# Fitting a nanobody to a surface of aromatic rings and charges

How does a binder cover exposed aromatic rings while satisfying the charged and polar groups between them? That is the problem posed by this site on a nucleotide-diphospho-sugar transferase domain-containing protein from Hypocreomycetidae fungi. Nothing here is measured: the structures are predicted, and every binding outcome is inferred from them.

Target sequence: MIHGYDYRLVRAPNYNDRHGTWVKVPMIKEALKSHDVVVFLDADAEFVHPHLPLEWLMSFWNITPRTLVAMAEDPDESYNKDDKGRLLWNTGFIIAQQSNRTQEMFDAWENCPTGDRYPGCDRWLKEWAHEQAAFGYHLRYDYNGPEELRTIPCDQGNGAPYIGNNKCRGVFVRHHWWEKDRTIRSLYDSILNLFVRRLYGQFHGEKSRYFLDASKYQYPIHDLVV

Starting nanobody: QVQLVESGGGLVQAGDSLRLSCAASGRPSDDSLMGWFRQALGKEREFVAVIFYYGGRTYYTDSVKGRFTISRDNAKNTVYLQMNSLKPEDTAVYYCARADGVSHGLPGHPGGIDYWGQGTQVTVSS

Modelled complex:
Amino acid sequence: MIHGYDYRLVRAPNYNDRHGTWVKVPMIKEALKSHDVVVFLDADAEFVHPHLPLEWLMSFWNITPRTLVAMAEDPDESYNKDDKGRLLWNTGFIIAQQSNRTQEMFDAWENCPTGDRYPGCDRWLKEWAHEQAAFGYHLRYDYNGPEELRTIPCDQGNGAPYIGNNKCRGVFVRHHWWEKDRTIRSLYDSILNLFVRRLYGQFHGEKSRYFLDASKYQYPIHDLVV
Amino acid sequence: QVQLVESGGGLVQAGDSLRLSCAASGRPSDDSLMGWFRQALGKEREFVAVIFYYGGRTYYTDSVKGRFTISRDNAKNTVYLQMNSLKPEDTAVYYCARADGVSHGLPGHPGGIDYWGQGTQVTVSS
């Protein structure tokens, strides 16, 4: 357990009426009933610097107590814009904060395809980009009070360096859109690096608790790597 | 295994029209797209036009909007690129492309394409 957060892995269900990525909407809504902050990541996304506390990232992105959600922009391409020419946000990385208004927004998002409040939202059940487009085309125009929606720059929360898009390098959060095993390899490397740094930090922060009497220990100190 | 068979390239004069065709084997899923990419000499392969299987939405790179039209014939499993008002800058090798399971944020990026055609040369003389 890194930073003491509660981690959950969710398998996307096979829906008959919609694309499986829609599951994130009711899932986050339910998780927020028992947590003040929920972070969602698609299976192809990862934190590049897992040693950074969530609170630091939230402060860095100007996420305040009034903020309902924060998401990264998609790359600036024609297919990533809504019918008003505004760039969509990527729902592969979501920071959500619990409030009554956040619950209302997630209810509206889940129910968007009924067409009652948002005519035409039913198209996003199966049409690319599914729940992401439902939010970008419809929800964000209603839930746009001061500080309610935070935009994370594409470079900071989306993409990856090898994509060749210099504005979406995934500085803090990466998406491995077409080389899925890079996500596993990159996550493994990031976890190993964090594990080593955590051991190093604990050792040096708590030296008086560790007995480094050479007669008691078999491990050379130089085996601790940062 | 998906195979893409292109036709319709050639040499034309500026202002002319040309129509490219790409016949695909294998039925698409709701998450599929097909499209056209092009590569001019000394340049990277770039997105020209895509069409999503479900819903039939189309997208174009800015330099071809209003001049090029992508379309499909589902009965023939064929995608077309109608290229009007051709310019010398349109000179390139044109590749048919197909991606299945499009769920990522860059559907028009060459790295996300699963299947490529062999390419057909389009040359526009001034």
């Amino acid at each position: 357990m890194i930073h003491g957060y509660d981690y959950r892995l969710v398998r996307a269900p096979n829906y008959n009426d919609r694309h499986g990525t829609w599951v994130k909407v009711p899932m986050i809504k339910e998780a927020l009933k028992s947590h003040d902050v929920v972070v969602f990541l698609d299976a192809d996304a990862e934190f590049v610097h897992p040693h950074l506390p969530l609170e630091w990232l939230m402060s860095f992105w100007n996420i305040t107590p009034r903020t309902l959600v924060a998401m990264a922009e998609d790359p600036d391409e024609s297919y990533n814009k809504d019918d008003k020419g505004r760039l969509l946000w990527n729902t592969g990385f979501i920071i959500a904060q619990q409030s009554n208004r956040t619950q209302e927004m997630f209810d509206a998002w889940e129910n968007c395809p009924t067409g009652d409040r948002y005519p035409g939202c039913d198209r996003w059940l199966k049409e690319w980009a599914h729940e992401q487009a439902a939010f970008g085309y419809h929800l964000r125009y209603d839930y746009n009070g001061p500080e309610e929606l935070r935009t994370i720059p594409c470079d900071q929360g989306n993409g990856a360096p090898y994509i060749g898009n210099n504005k979406c390098r995934g500085v803090f959060v990466r998406h491995h859109w077409w080389e899925k095993d890079r996500t596993i390899r990159s996550l493994y490397d990031s976890i190993l690096n964090l594990f080593v740094r955590r051991l190093y930090g604990q050792f040096h922060g708590e030296k008086s608790r560790y007995f480094l009497d050479a007669s008691k220990y078999q491990y050379p100190i130089h085996d601790l790597v940062v | 295994q998906v195979q893409l068979v292109e036709s319709g390239g050639g040499l034309v004069q500026a202002g002319d029209s040309l129509r490219l065709s790409c016949a695909a084997s294998g039925r698409p899923s709701d998450d599929s797209l097909m499209g056209w990419f092009r590569q001019a000499l000394g340049k990277e392969r770039e997105f020209v036009a895509v069409i999503f299987y479900y819903g039939g939405r189309t997208y174009y790179t800015d330099s071809v909007k209003g001049r090029f039209t992508i379309s499909r014939d589902n009965a023939k499993n064929t995608v077309y690129l109608q290229m009007n008002s051709l310019k010398p800058e349109d000179t390139a090798v044109y590749y048919c492309a197909r991606a299945d399971g499009v769920s990522h944020g860059l559907p028009g990026h060459p790295g996300g394409i699963d299947y490529w055609g062999q390419g057909t040369q389009v040359t526009v003389s001034s």

Numbering runs sequentially along each chain, with no antibody scheme. Each design is built on, and compared with, the best so far, called the template.

## Around the target's Tyr79

Do Y59F and S103P together tend to improve or spoil binding? The binder's Tyr59, in CDR2, rests against the target's Ser78 and Tyr79, while Ser103, in CDR3, grazes the target's Trp128.

They improve predicted binding, and both enter the template. Phe59 keeps the Tyr79 contact, and Pro103 packs against the target's Trp177 and makes a backbone hydrogen bond to Trp128. The binder's His104 gains contacts with the target's Asn90, Ala129 and Gln132. Proline may brace the loop, though neither substitution is tested alone.

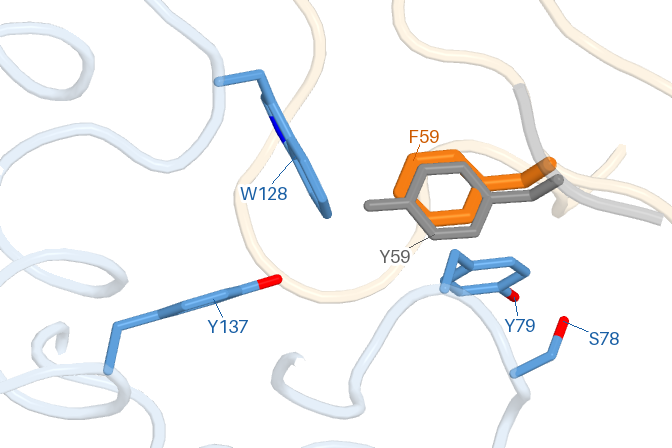
Y59F, with the old side chain gray, the new one orange, and the target's Ser78, Tyr79, Trp128 and Tyr137 blue. Each close-up shows one of several predicted models, with close polar atoms joined by dashes; the text follows the consensus of the predictions, so the two can differ.

Would you regret ordering F59P with H109N? Phe59 lies on the target's Tyr79, and His109, in CDR3, touches the target's Trp178 and hydrogen-bonds to its Ile163 backbone.

Probably: predicted binding is far worse, and no reliable pose emerges. Two aromatic rings go at once, and proline may distort the strand at 59.

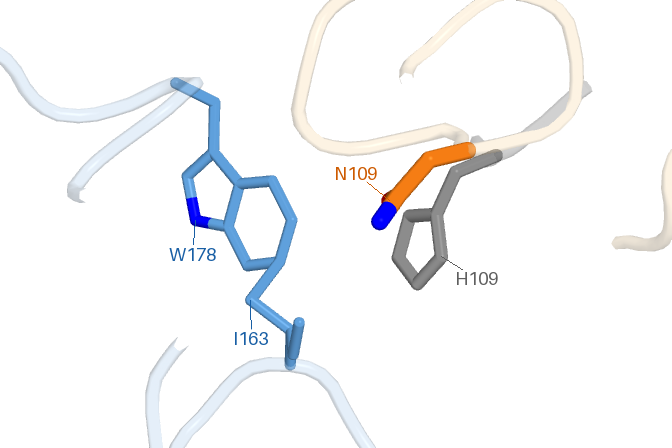
H109N beside the target's Ile163 and Trp178.

Is binding preserved, improved or reduced by P107A? This CDR3 proline touches both Tyr79 and Trp128 of the target.

It is predicted to improve, and the template takes Ala107. Alanine still reaches both rings, and the binder's His104 now meets the target's His130, although a few hydrogen bonds disappear elsewhere. The contacts do not clearly explain the gain; the loop may settle better without this proline's constraint.

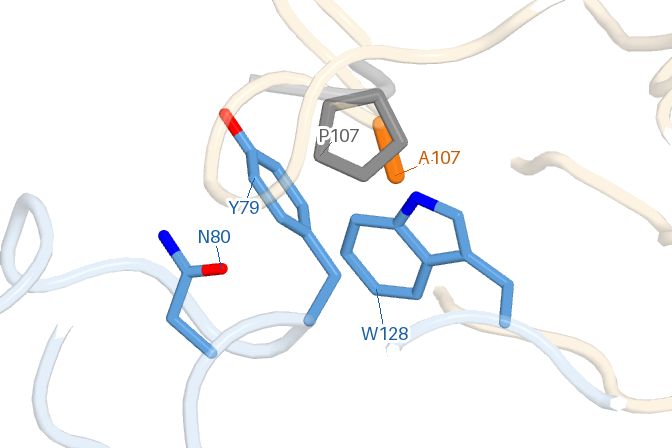
P107A with the target's Tyr79, Asn80 and Trp128.

Where does G105N land relative to the template? Gly105, in CDR3, hydrogen-bonds through its backbone to the target's Asn80.

Below it, in the prediction. Asn105 keeps that bond, adds one to the target's Asp74 and packs against Asp74, Pro75 and Trp177, but neighboring His104 loses its backbone bond to the target's Asn90. A side chain here may nudge the loop out of place, so extra contacts need not help.

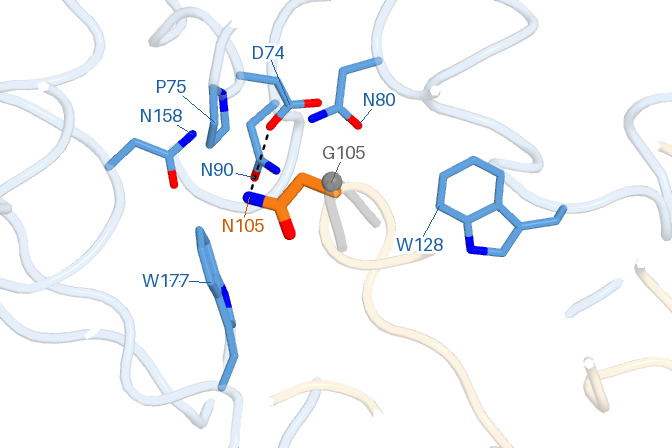
G105N among target residues including Asp74, Pro75, Asn80, Asn90 and Trp177.

## CDR2 and the target's Arg123 to Trp128

Do R57D and V102I tend to help or harm? Arg57, in CDR2, sits near the target's like-charged Arg123, forms a salt bridge with Glu127, packs on Trp124 and hydrogen-bonds to the Trp128 backbone. Val102, in CDR3, packs against that same Trp128 and bonds to it through its backbone.

They harm predicted binding greatly. Ile102 keeps valine's contacts, so suspicion falls on Asp57. It pairs with Arg123 but faces the negative Glu127 and loses both tryptophan contacts. The binder's Asp30 also loses its salt bridge to the target's Lys126. One new charge pair seems a poor trade for arginine's reach.

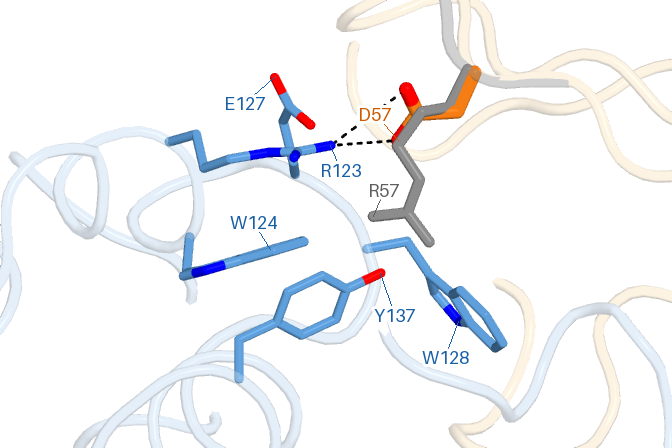
R57D with the target's Arg123, Trp124, Glu127, Trp128 and Tyr137.

Is F52E an order you would regret? Phe52, in CDR2, packs against the target's Trp128.

Very likely, as the prediction is far worse and yields no trustworthy pose. Glutamate probably pays to shed water beside the indole ring without replacing the nonpolar contact.

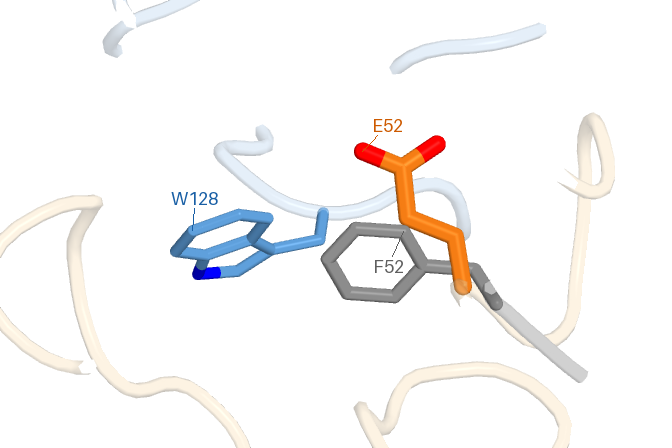
F52E next to the target's Trp128.

What happens to binding with F52L and F59L? These binder rings lie against the target's Trp128 and Tyr79, respectively.

Predicted binding drops sharply. Each leucine still touches the same partner, but the Asp30 salt bridge to the target's Lys126 goes, as does Arg57's packing on the target's Trp124. Being nonpolar appears insufficient: at least one position may need a broad, flat ring.

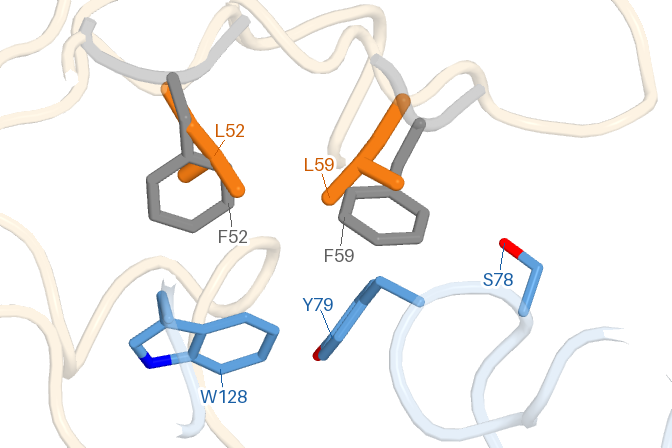
F52L and F59L with the target's Ser78, Tyr79 and Trp128.

How does D31L with R57H compare with the template? Asp31, in CDR1, only brushes the target's His19 and His130, whereas Arg57 engages its Trp124, Glu127 and Trp128.

It is predicted to fall far below, with no dependable pose. Histidine is shorter than arginine and mostly uncharged, so it probably cannot sustain those contacts, though Leu31 may share the blame.

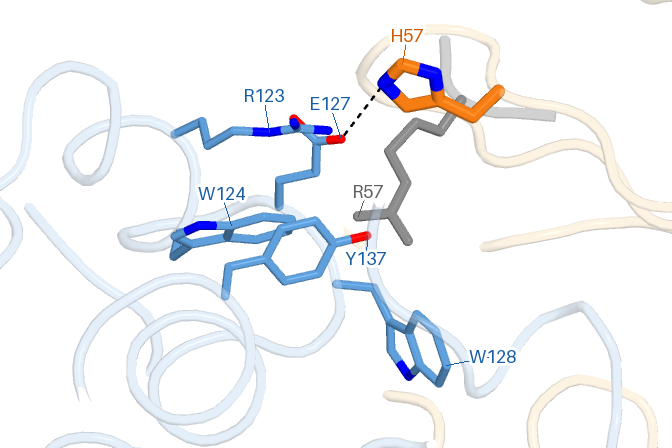
R57H with the target's Arg123, Trp124, Glu127, Trp128 and Tyr137.

## CDR3 between the target's aromatic rings

Does G108V tend to improve or spoil binding? Gly108, in CDR3, makes only glancing contact with the target's Tyr79.

Seemingly neither, by the prediction, so the template stays. Val108 packs against Tyr79, but the framework's Phe47 loses that ring and Tyr60 loses its backbone bond to the target's Ser78. Gains and losses may cancel.

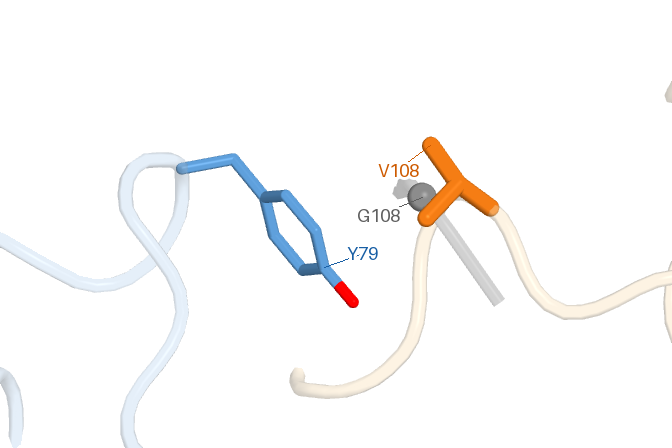
G108V beside the target's Tyr79.

Would ordering L106M with G108A be cause for regret? In the template, Leu106 touches the target's Trp177, and Gly108 skims its Tyr79.

No: predicted binding improves, and both are carried forward. Met106 spans the target's Pro75, Trp177 and Trp178, while Ala108 packs on Tyr79. The same framework contacts are lost as with valine, but His104 regains a backbone bond to Trp177. Flexible methionine may fit between the rings better than branched leucine, though the credit belongs to the pair.

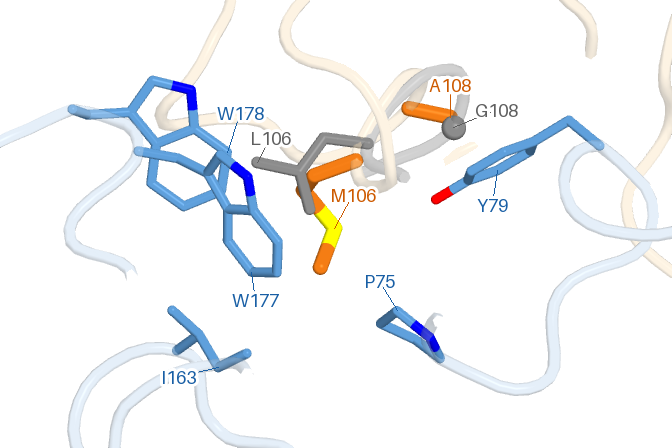
L106M and G108A with the target's Pro75, Tyr79, Ile163, Trp177 and Trp178.

Do H104W and G111R preserve, improve or reduce binding? His104 packs among the target's Thr21, Trp128, Ala129, His130 and Gln132, and hydrogen-bonds to Asn90, Ala129, His130 and Trp177. Gly111, further along CDR3, is at the fringe of the target's Trp178.

They reduce it severely in the model. Trp104 keeps the packing partners but only the hydrogen bond to Trp177, and Arg111 rests on Trp178. The pocket probably suits a small polar ring, although Arg111 could also be costly.

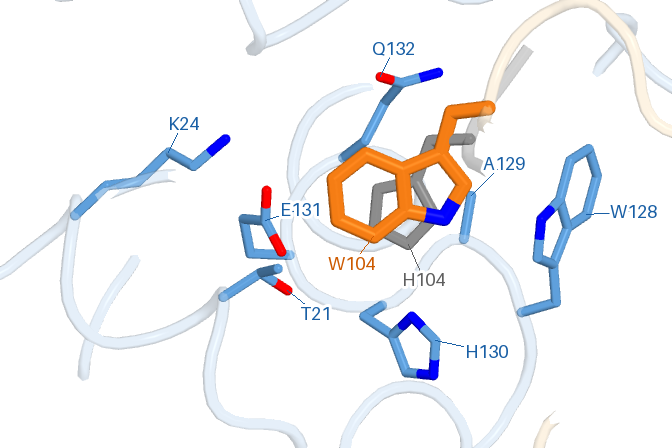
H104W among target residues including Thr21, Trp128, Ala129, His130 and Gln132.

## The edges, at the target's Trp178 and Lys126

Where do A107G and G112F leave the design? Ala107 contacts the target's Tyr79 and Trp128, and Gly112, in CDR3, scarcely reaches its Trp178.

Below the template in predicted binding. Gly107 hardly meets either ring. Phe112 packs on the target's Trp177 and Trp178, but Met106 loses Trp178 and His104 its bond to Trp177. Removing a useful methyl group and crowding the loop could both contribute.

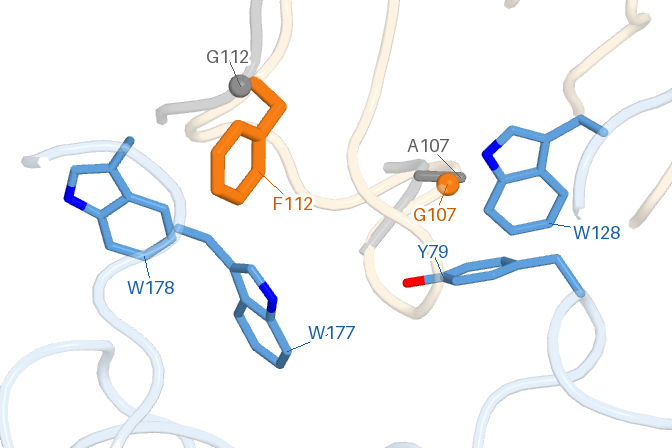
A107G and G112F with the target's Tyr79, Trp128, Trp177 and Trp178.

Do Y54E and G112M tend to strengthen or weaken binding? Tyr54, in CDR2, lies along the target's Lys126 and Glu127, and Gly112 again just grazes its Trp178.

They are predicted to weaken it. Met112 packs on Trp178, while Glu54 keeps only Lys126, and the binder's Arg57 loses its salt bridge to Glu127. A new negative charge near Glu127 may upset that pairing.

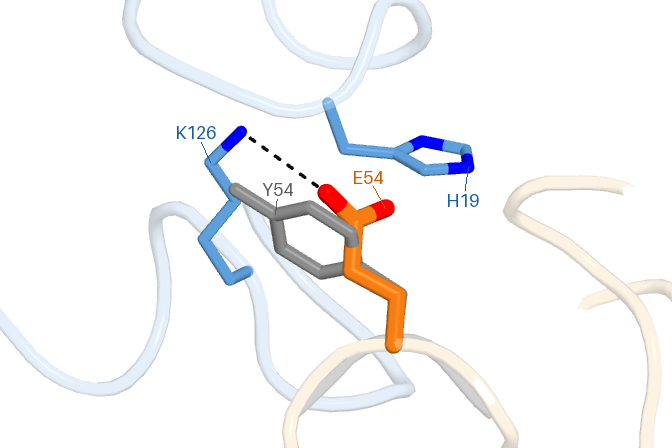
Y54E with the target's His19 and Lys126, the old binder laid onto the new pose.

Might you regret F59N with G112W? Phe59 now covers the target's Ser78 and Tyr79, and Gly112 offers Trp178 almost nothing.

Probably, since predicted binding worsens. Asn59 hydrogen-bonds to the Ser78 backbone and still touches Tyr79, and Trp112 meets the target's Trp177, Trp178 and Glu179. However, Arg57's packing and His104's bond to Trp177 are lost, suggesting that the new contacts displace better ones.

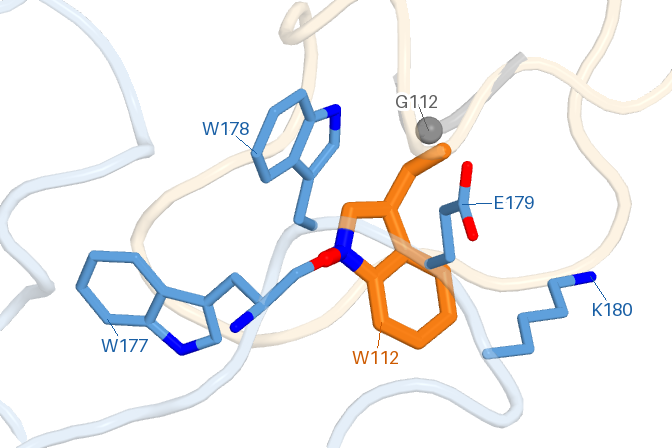
G112W with the target's Trp177, Trp178, Glu179 and Lys180.

Is binding preserved, improved or reduced by Y54Q and G112I? Tyr54 lies against the target's Lys126 and Glu127, with Gly112 at the margin of its Trp178.

Predicted binding is roughly preserved, and the template is unchanged. Gln54 touches Lys126, and Ile112 takes over the Trp178 contact from Met106. Arg57's salt bridge survives, consistent with a neutral residue suiting 54 better than an acid, though the substitution at 112 differs too.

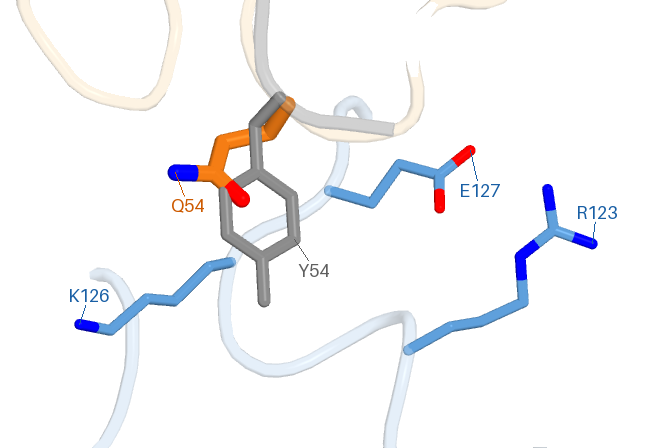
Y54Q with the target's Arg123, Lys126 and Glu127.

## What this target wants

The best design carries Y59F, S103P, L106M, P107A and G108A. It is predicted to bind far better than the starting nanobody, with a confidently modelled interface.

Final sequence: QVQLVESGGGLVQAGDSLRLSCAASGRPSDDSLMGWFRQALGKEREFVAVIFYYGGRTFYTDSVKGRFTISRDNAKNTVYLQMNSLKPEDTAVYYCARADGVPHGMAAHPGGIDYWGQGTQVTVSS

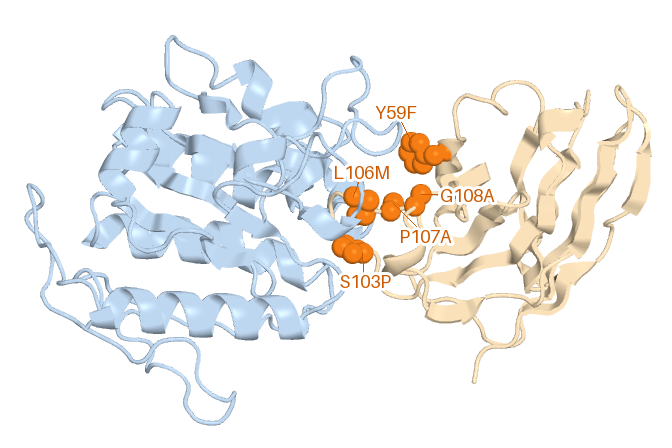
The final complex, target pale blue and binder pale orange, with side chains that differ from the start as orange spheres.

In CDR2, the predictions favor phenylalanines at 52 and 59 against the target's Trp128 and Tyr79, and Arg57 reaching its Trp124 and Glu127. Position 54 appears to accept tyrosine or glutamine.

In CDR3, they favor Pro103, a hydrogen-bonding His104, glycine at 105, and Met106 against the target's Pro75, Trp177 and Trp178. Small alanines suit 107 and 108 beside its Tyr79, and His109 is best left by its Trp178.

They disfavor acids at 52, 54 or 57, giving up the CDR2 rings, and enlarging 104 or 105, while bulk at 112 brings no predicted gain. Much of this rests on paired substitutions, but the pattern suggests that a new contact is worth little if it disturbs those around His104 or Arg57.